# Fitting a nanobody to UPF0102 protein DCY07_01960

A helix, the loop after it, a strand and part of the C-terminal tail form the surface that this nanobody covers on its target, UPF0102 protein DCY07_01960 from Alphaproteobacteria.

Target: MSKQAPHRTTRQKRGLLSYRRGHIAEFQCRIALWLKGYRIIAARYKTHQGEIDLIATRGNTLAFIEVKARRDQLAAAEAVTEAQKARLARTGNLFLARQRGFSRFTIRFDCMIVLPWRWPIHIENAFSPPTI

Starting nanobody: QVQLVESGGGLVQPGGSLRLSCAASGFILRYYDVNWYRQVPGQGLEWVTSIDPDGNTEYADSVKGRFTVSRDNPKSTVSLQMNSLKPEDTGVYYCMAKNPYLDPFAHWGQGTQVTVSS

Modelled complex:
Amino acid sequence: MSKQAPHRTTRQKRGLLSYRRGHIAEFQCRIALWLKGYRIIAARYKTHQGEIDLIATRGNTLAFIEVKARRDQLAAAEAVTEAQKARLARTGNLFLARQRGFSRFTIRFDCMIVLPWRWPIHIENAFSPPTI
Amino acid sequence: QVQLVESGGGLVQPGGSLRLSCAASGFILRYYDVNWYRQVPGQGLEWVTSIDPDGNTEYADSVKGRFTVSRDNPKSTVSLQMNSLKPEDTGVYYCMAKNPYLDPFAHWGQGTQVTVSS
């Protein structure tokens, strides 16, 4: 008869809002990249080792891109965690091993930050994790 | 245990030469495409050169005519001869080996520092 506890309902709503924000953020990043002359190779590239939000090329550069959807500039300043970097590096390594034709590219790890009602911020070379 | 190890880096004056080596242990490098990349902190991993199992080579425009990649399959090594070095060649040099039919992952070395300055 009673509703779920307010804390559980709030967590469920935050989870759904984060999911929607992530999809909107990714779409905005794809548009921004396209306008900058990038070709999107993959979106939400999933493997058993992890997921890369966007993989894109422009000229001789191959970028593995982490998309951060954040509410405000303070949240956007948070660094990509070491765990996130490791997953991105492992998944990028799998991509490079299995996909012919990308070995001869300059490899970059980028971050794109999406704030509400703002154009995405694209930080090229946001981190440089050589994989081992 | 699969491992790649780069060696031969160091400090050299402009116009000088260095020879880098990439040695494999725990696998047979003969069957792998081998690539060299270089990186300066804050920049991407720039592709430098490739050599395939058949010995075919390819070079980035910035190093053509100055760098030569070769492989010694009996020793399971790949070498990078770097001549006429310029300050812009400075960076950490990494070798990477891949064969998707044998390994799901590309294998990377730990890197060797090359510094070209007077």

Every structure and outcome here is computed, with nothing measured in a laboratory. Numbering is sequential along each chain, not by an antibody scheme, and residues belong to the binder unless marked as the target's.

Initially, framework residues Tyr37, Leu45 and Trp108 lie against target Ile107 in the strand. Of the variable loops, CDR2 meets the target's loop and CDR3 faces its helix. Each mutant is made from the working design, the best so far.

## CDR3 along the helix

Problem: Pro104 grazes target Leu94, Ala97 and Arg98, while Phe105 rests on target Gln49 and Leu94. Ala106 touches target Ala97, and its backbone hydrogen-bonds to target Asn93. What do Pro104Ala, Phe105Leu and Ala106Thr do?

Solution: Predicted affinity decreases sharply, and no reliable pose emerges. Losing proline's rigidity while adding a branched threonine may reshape CDR3.

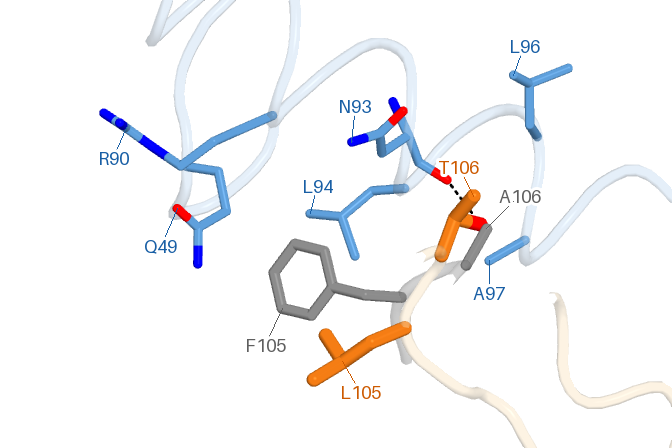
Phe105Leu and Ala106Thr near target Asn93, Leu94 and Ala97, with old side chains gray, new ones orange and target residues blue. The close-ups each come from a single predicted structure, whose polar contacts are dashed; only those that persist from model to model count as bonds in the text.

Problem: Met96 brushes target Ser103, and Ala106 meets target Asn93 and Ala97. How do Met96Ser and Ala106Ser fare?

Solution: The mutant comes out far behind in the prediction, its placement uncertain. Both substitutions trade nonpolar surface for a hydroxyl, which may be costly to bury.

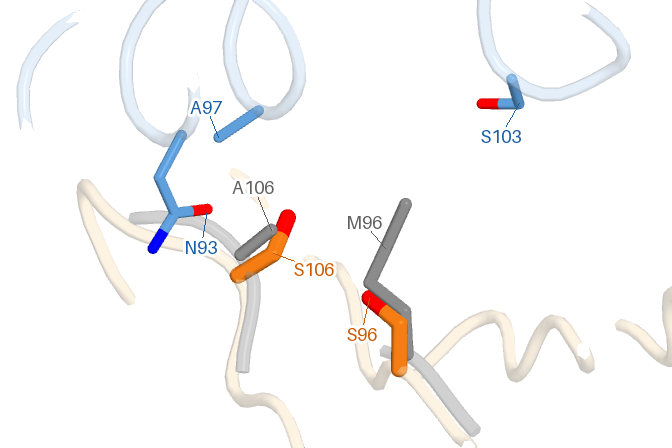
Ala106Ser and Met96Ser with target Asn93, Ala97 and Ser103.

## The helix end and adjoining loop

Problem: Lys98 hydrogen-bonds to target Ser103 and the backbone of target Leu96 and Gln99. Ser50 in CDR2 has no steady contact. What follows from Ser50Trp and Lys98His?

Solution: A large predicted loss follows, without a dependable pose. Histidine may not reach lysine's partners, and tryptophan may crowd its neighbors.

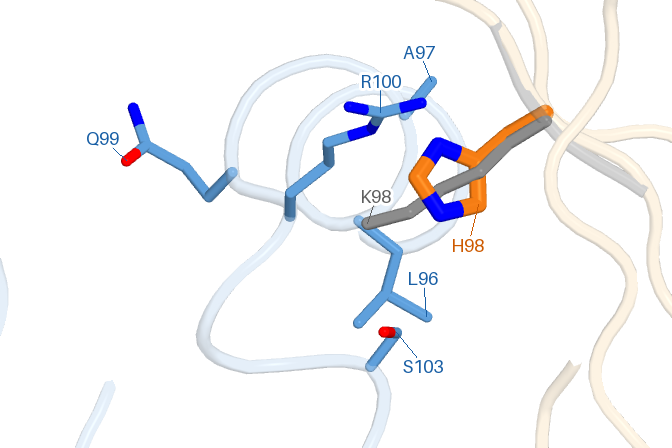
Lys98His beside target Leu96, Gln99 and Ser103.

Problem: Ser50 lacks a steady partner, Pro100 and Pro104 skim target Ala97 and Arg98, and Pro104 also grazes target Leu94. What about Ser50Tyr, Pro100Ile and Pro104Glu?

Solution: This is a far poorer predicted binder, with no trustworthy contacts to inspect. Bulk at position 50 or a looser CDR3 could be responsible.

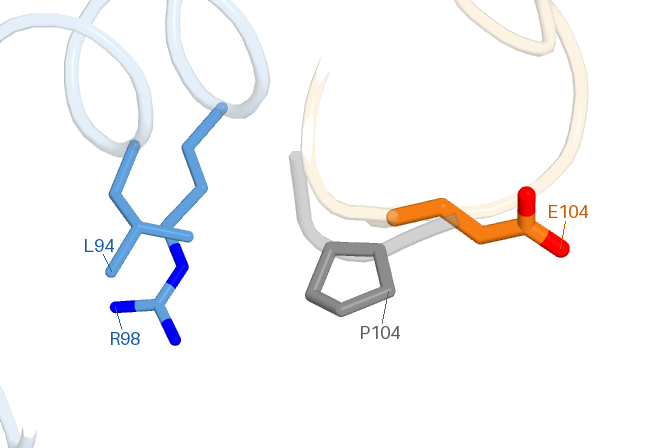
Pro104Glu near target Leu94 and Arg98.

Problem: Glu58 in CDR2 forms a salt bridge with target Arg104, while Phe105 and Ala106 lean on the helix. How do Glu58Gln, Phe105Leu and Ala106Ser perform?

Solution: They are predicted to impair binding severely, leaving the pose unresolved. Neutral glutamine cannot keep the salt bridge, though the CDR3 substitutions may matter too.

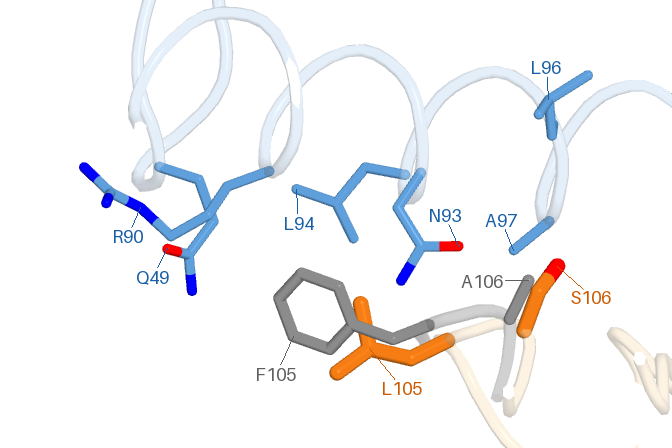
Phe105Leu and Ala106Ser with target Gln49, Asn93, Leu94 and Ala97.

Problem: Pro104 lightly touches the helix, and Phe105 sits against target Gln49 and Leu94. What happens with Pro104Lys and Phe105Met?

Solution: Predicted affinity decreases. Lys104 grazes target Leu94 and Ala97, while Met105 keeps target Leu94 and exchanges target Gln49 for Asn93. Two flexible residues may hold the loop less firmly.

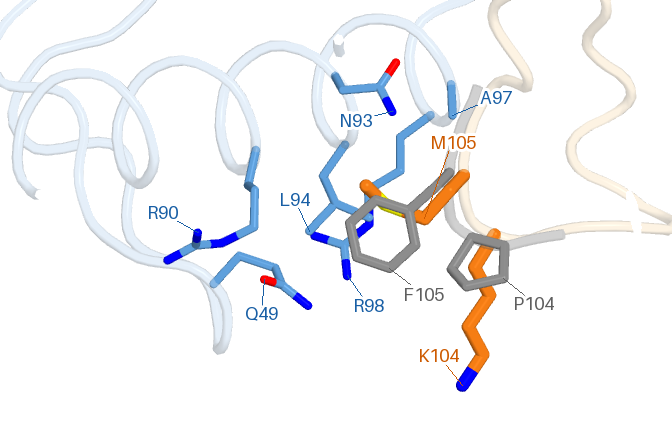
Phe105Met and Pro104Lys near target Gln49, Asn93, Leu94 and Ala97.

Problem: Asn35 in CDR1 just reaches target Ser103, and Glu58 pairs with target Arg104. What do Asn35Arg and Glu58Lys bring?

Solution: They bring a large predicted loss and no settled pose. Positive charges near target Arg104 probably replace attraction with repulsion.

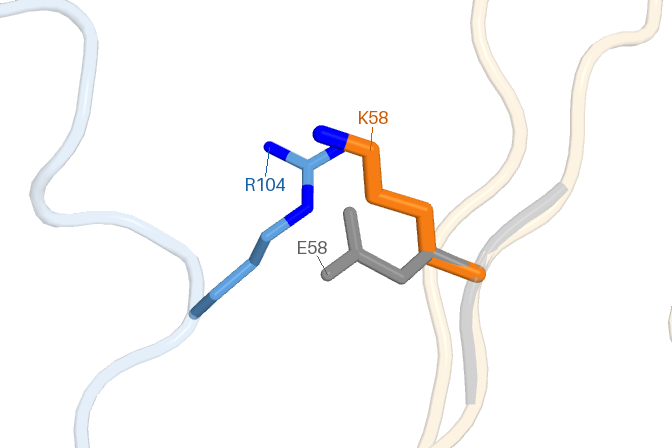
Glu58Lys beside target Arg104, with the mutant laid onto the working design's pose.

Problem: Glu58 bridges to target Arg104, and Pro104 skims target Leu94, Ala97 and Arg98. Where do Glu58Arg and Pro104Arg leave the mutant?

Solution: It falls far behind in the prediction and cannot be placed reliably. Each new arginine would sit near a target arginine, so repulsion is plausible.

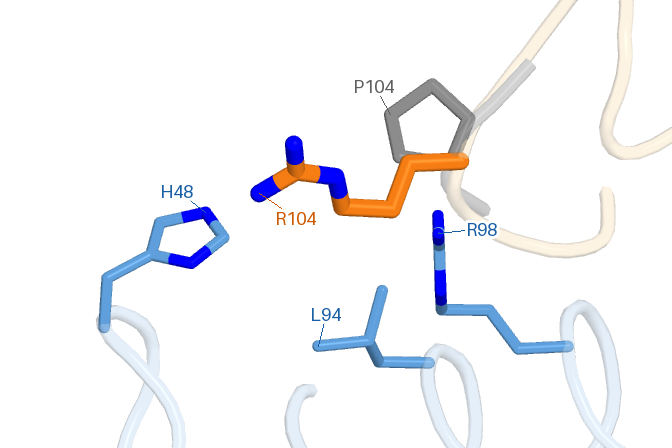
Pro104Arg near target His48, Leu94 and Arg98, laid onto the working design's pose.

## The helix face around target Asn93 and Ala97

Problem: The working design is still the starting nanobody, with Phe105 on target Gln49 and Leu94 and Ala106 at target Asn93 and Ala97. What do Phe105Ser and Ala106Leu do?

Solution: The pair is predicted to improve binding and is carried forward. Ser105 has no steady contact, but Leu106 lies across target Asn93, Leu96 and Ala97. The backbone hydrogen bond at 106 disappears, as does Lys98's bond to target Ser103. Leucine's broader nonpolar contact may outweigh these losses, although neither substitution is tested alone.

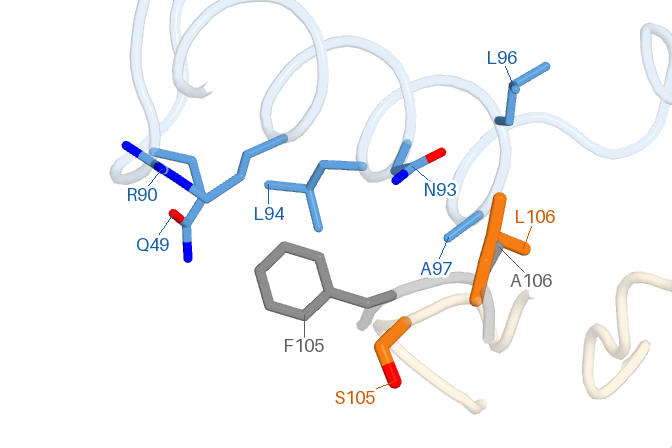
Ala106Leu and Phe105Ser with target Asn93, Leu94, Leu96 and Ala97.

Problem: Lys98 now touches target Ala97 and still bonds to the backbone of target Leu96 and Gln99. Leu106 covers target Asn93, Leu96 and Ala97. How do Lys98Leu and Leu106Val fare?

Solution: The mutant comes out ahead in the prediction and becomes the working design. Leu98 rests against target Ala97 and Arg100, Val106 meets target Asn93 and Ala97, and Asp33 in CDR1 gains a salt bridge to target Arg100. Removing lysine's charge may let that arginine approach.

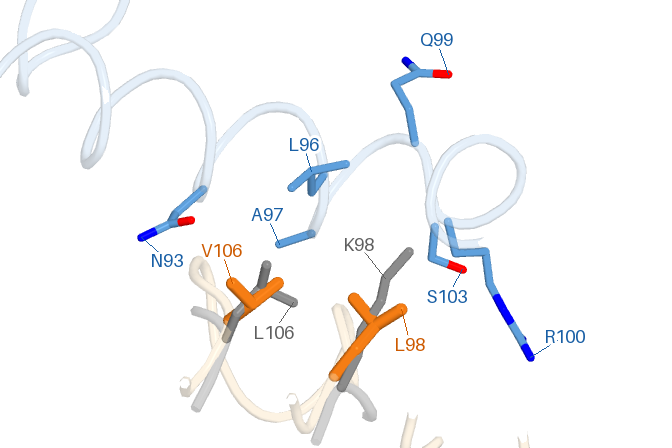
Lys98Leu and Leu106Val among target Asn93, Ala97 and Arg100.

## Around target Arg100

Problem: Asp33 pairs with target Arg100, Leu98 contacts target Ala97 and Arg100, and Val106 contacts target Asn93 and Ala97. What results from Asp33Glu, Leu98Asn and Val106Asp?

Solution: Predicted affinity decreases steeply, and no convincing pose remains. The methyl group of target Ala97 probably suits nonpolar neighbors better than an amide or carboxylate. The longer acid at 33 might also fit poorly.

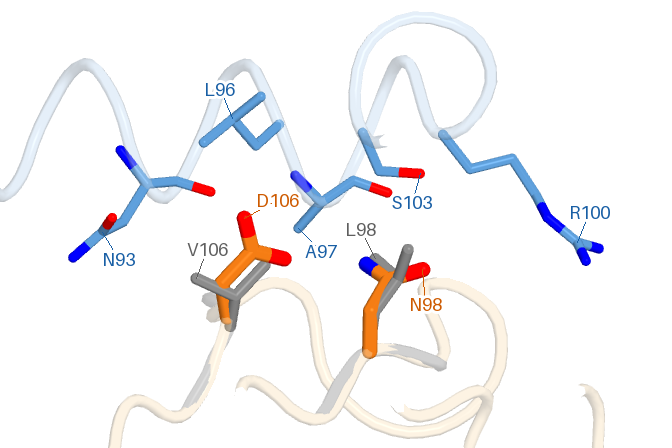
Leu98Asn and Val106Asp near target Asn93, Ala97 and Arg100, laid onto the working design's pose.

Problem: Neither Asn56 in CDR2 nor Asn99 in CDR3 touches the target consistently. Do Asn56Asp and Asn99Met matter?

Solution: Predicted binding is essentially unchanged, so the working design stays. Asp56 finds no partner and Met99 only brushes target Ala97, suggesting that both are peripheral.

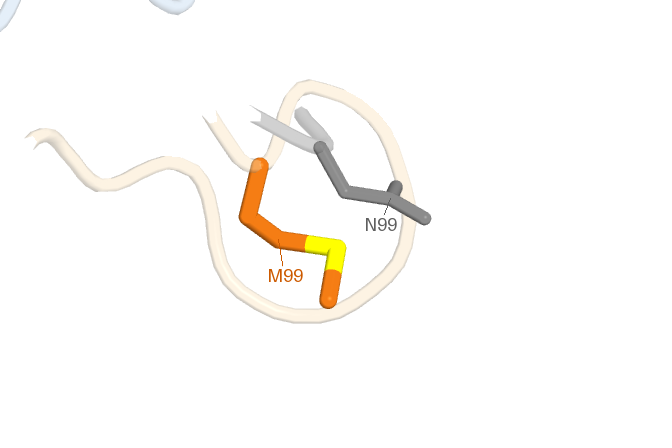
Asn99Met, with no target residue close enough to draw.

Problem: Pro100 and Ser105 graze target Ala97, while Val106 sits on target Asn93 and Ala97. What about Pro100Ala, Ser105Arg and Val106Thr?

Solution: The result is a much poorer predicted binder in a different pose. Ala100's backbone hydrogen-bonds to target Asn93, Arg105 has no steady partner, and Thr106 skims target Arg100. With CDR3 displaced, the contacts cannot single out a cause.

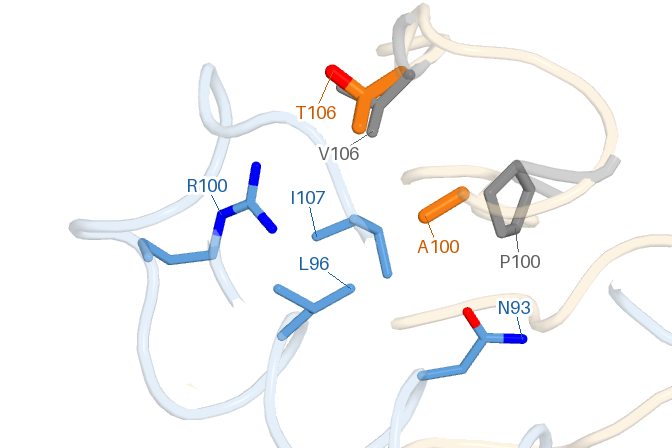
Pro100Ala and Val106Thr near target Asn93 and Arg100, with the old binder laid onto the new pose.

Problem: Asn99 and Tyr101 lack steady contacts, and Pro100 only just meets target Ala97. How do Asn99Met, Pro100Tyr and Tyr101Asp perform?

Solution: Predicted affinity increases, and all three enter the working design. Met99 brushes target Ala97, Tyr100 lies against target Ala97 and Arg100, and Asp101 takes over the salt bridge to that arginine from Asp33. Val106 loses its contact with target Ala97. A ring and an acid both suit arginine's flat, charged end. They are the likelier contributors, since Asn99Met changes little when paired with Asn56Asp.

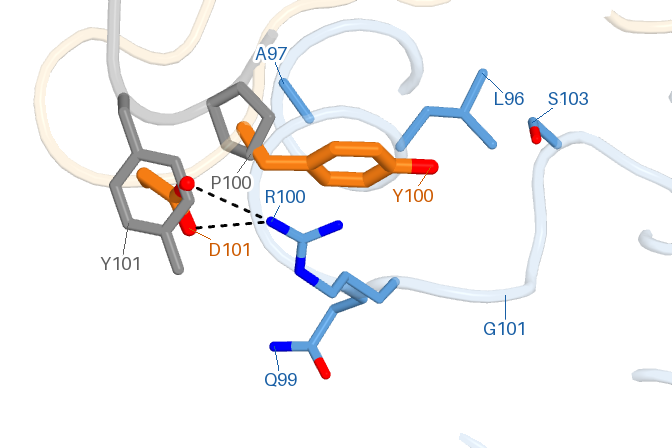
Pro100Tyr and Tyr101Asp beside target Ala97 and Arg100.

Problem: Tyr100 rests on target Ala97 and Arg100, and Val106 on target Asn93. What follows from Tyr100Ile and Val106Ala?

Solution: They are predicted to impair binding greatly. Both positions keep their partners, and Leu98 gains contact with target Leu96, but the salt bridge to target Arg100 reverts from Asp101 to Asp33. The ring may help position that arginine, though the contacts hardly explain so large a loss.

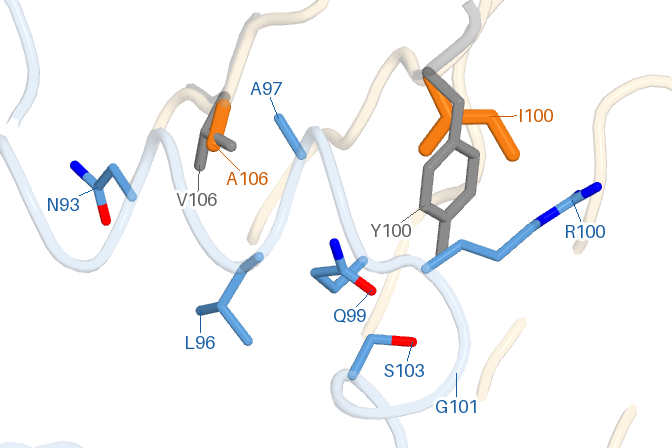
Tyr100Ile and Val106Ala with target Asn93, Ala97 and Arg100.

Problem: Tyr100 contacts target Ala97 and Arg100, Ser105 grazes target Ala97, and Val106 meets target Asn93. What do Tyr100Asn, Ser105Lys and Val106Pro do?

Solution: The mutant comes out far behind in the prediction. Asn100 only skims tyrosine's partners, Lys105 has no steady contact, Pro106 stays on target Asn93, and Pro104 settles against target Leu94. Target Arg100 again switches from Asp101 to Asp33, which fits a role for the ring without isolating it.

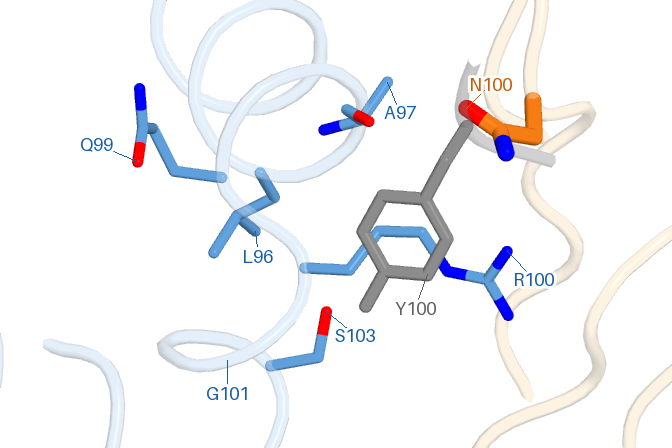
Tyr100Asn near target Ala97 and Arg100.

## The whole interface

The best design overall carries Lys98Leu, Asn99Met, Pro100Tyr, Tyr101Asp, Phe105Ser and Ala106Val. It is a far better predicted binder than the start, with a confidently modelled interface.

Final nanobody: QVQLVESGGGLVQPGGSLRLSCAASGFILRYYDVNWYRQVPGQGLEWVTSIDPDGNTEYADSVKGRFTVSRDNPKSTVSLQMNSLKPEDTGVYYCMALMYDLDPSVHWGQGTQVTVSS

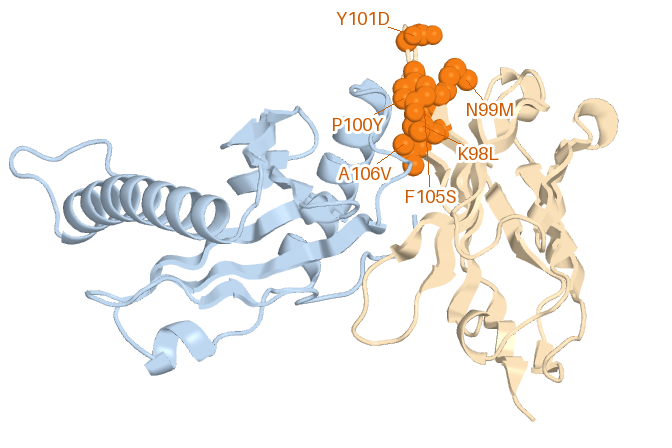
The final complex, with the target pale blue, the binder pale orange and side chains that differ from the start as orange spheres.

The predictions favor a binder that holds the target's strand and tail with its framework, which no mutant tests. Leu45 pairs backbone to backbone with target Ile107, and Tyr37 rests on that residue while bonding to the backbone of target Ser103. Gly44 hydrogen-bonds to target Asn125, and Trp108 to target Asn93.

Each arginine in the target's loop is best served in these predictions by an acid and an aromatic ring: Glu58 and Trp47 for target Arg104, and Asp101 and Tyr100 for target Arg100. Along the helix, nonpolar side chains are favored, with Leu98 on target Ala97, Pro104 on target Ala97 and Arg98, and Val106 on target Asn93. Position 105 can be small.

The predictions disfavor mutants that remove the acid at 58, the ring at 100 or the proline at 104, add bulk at 50, or put a polar side chain at 106. Because every mutant combines substitutions, these preferences remain inferences.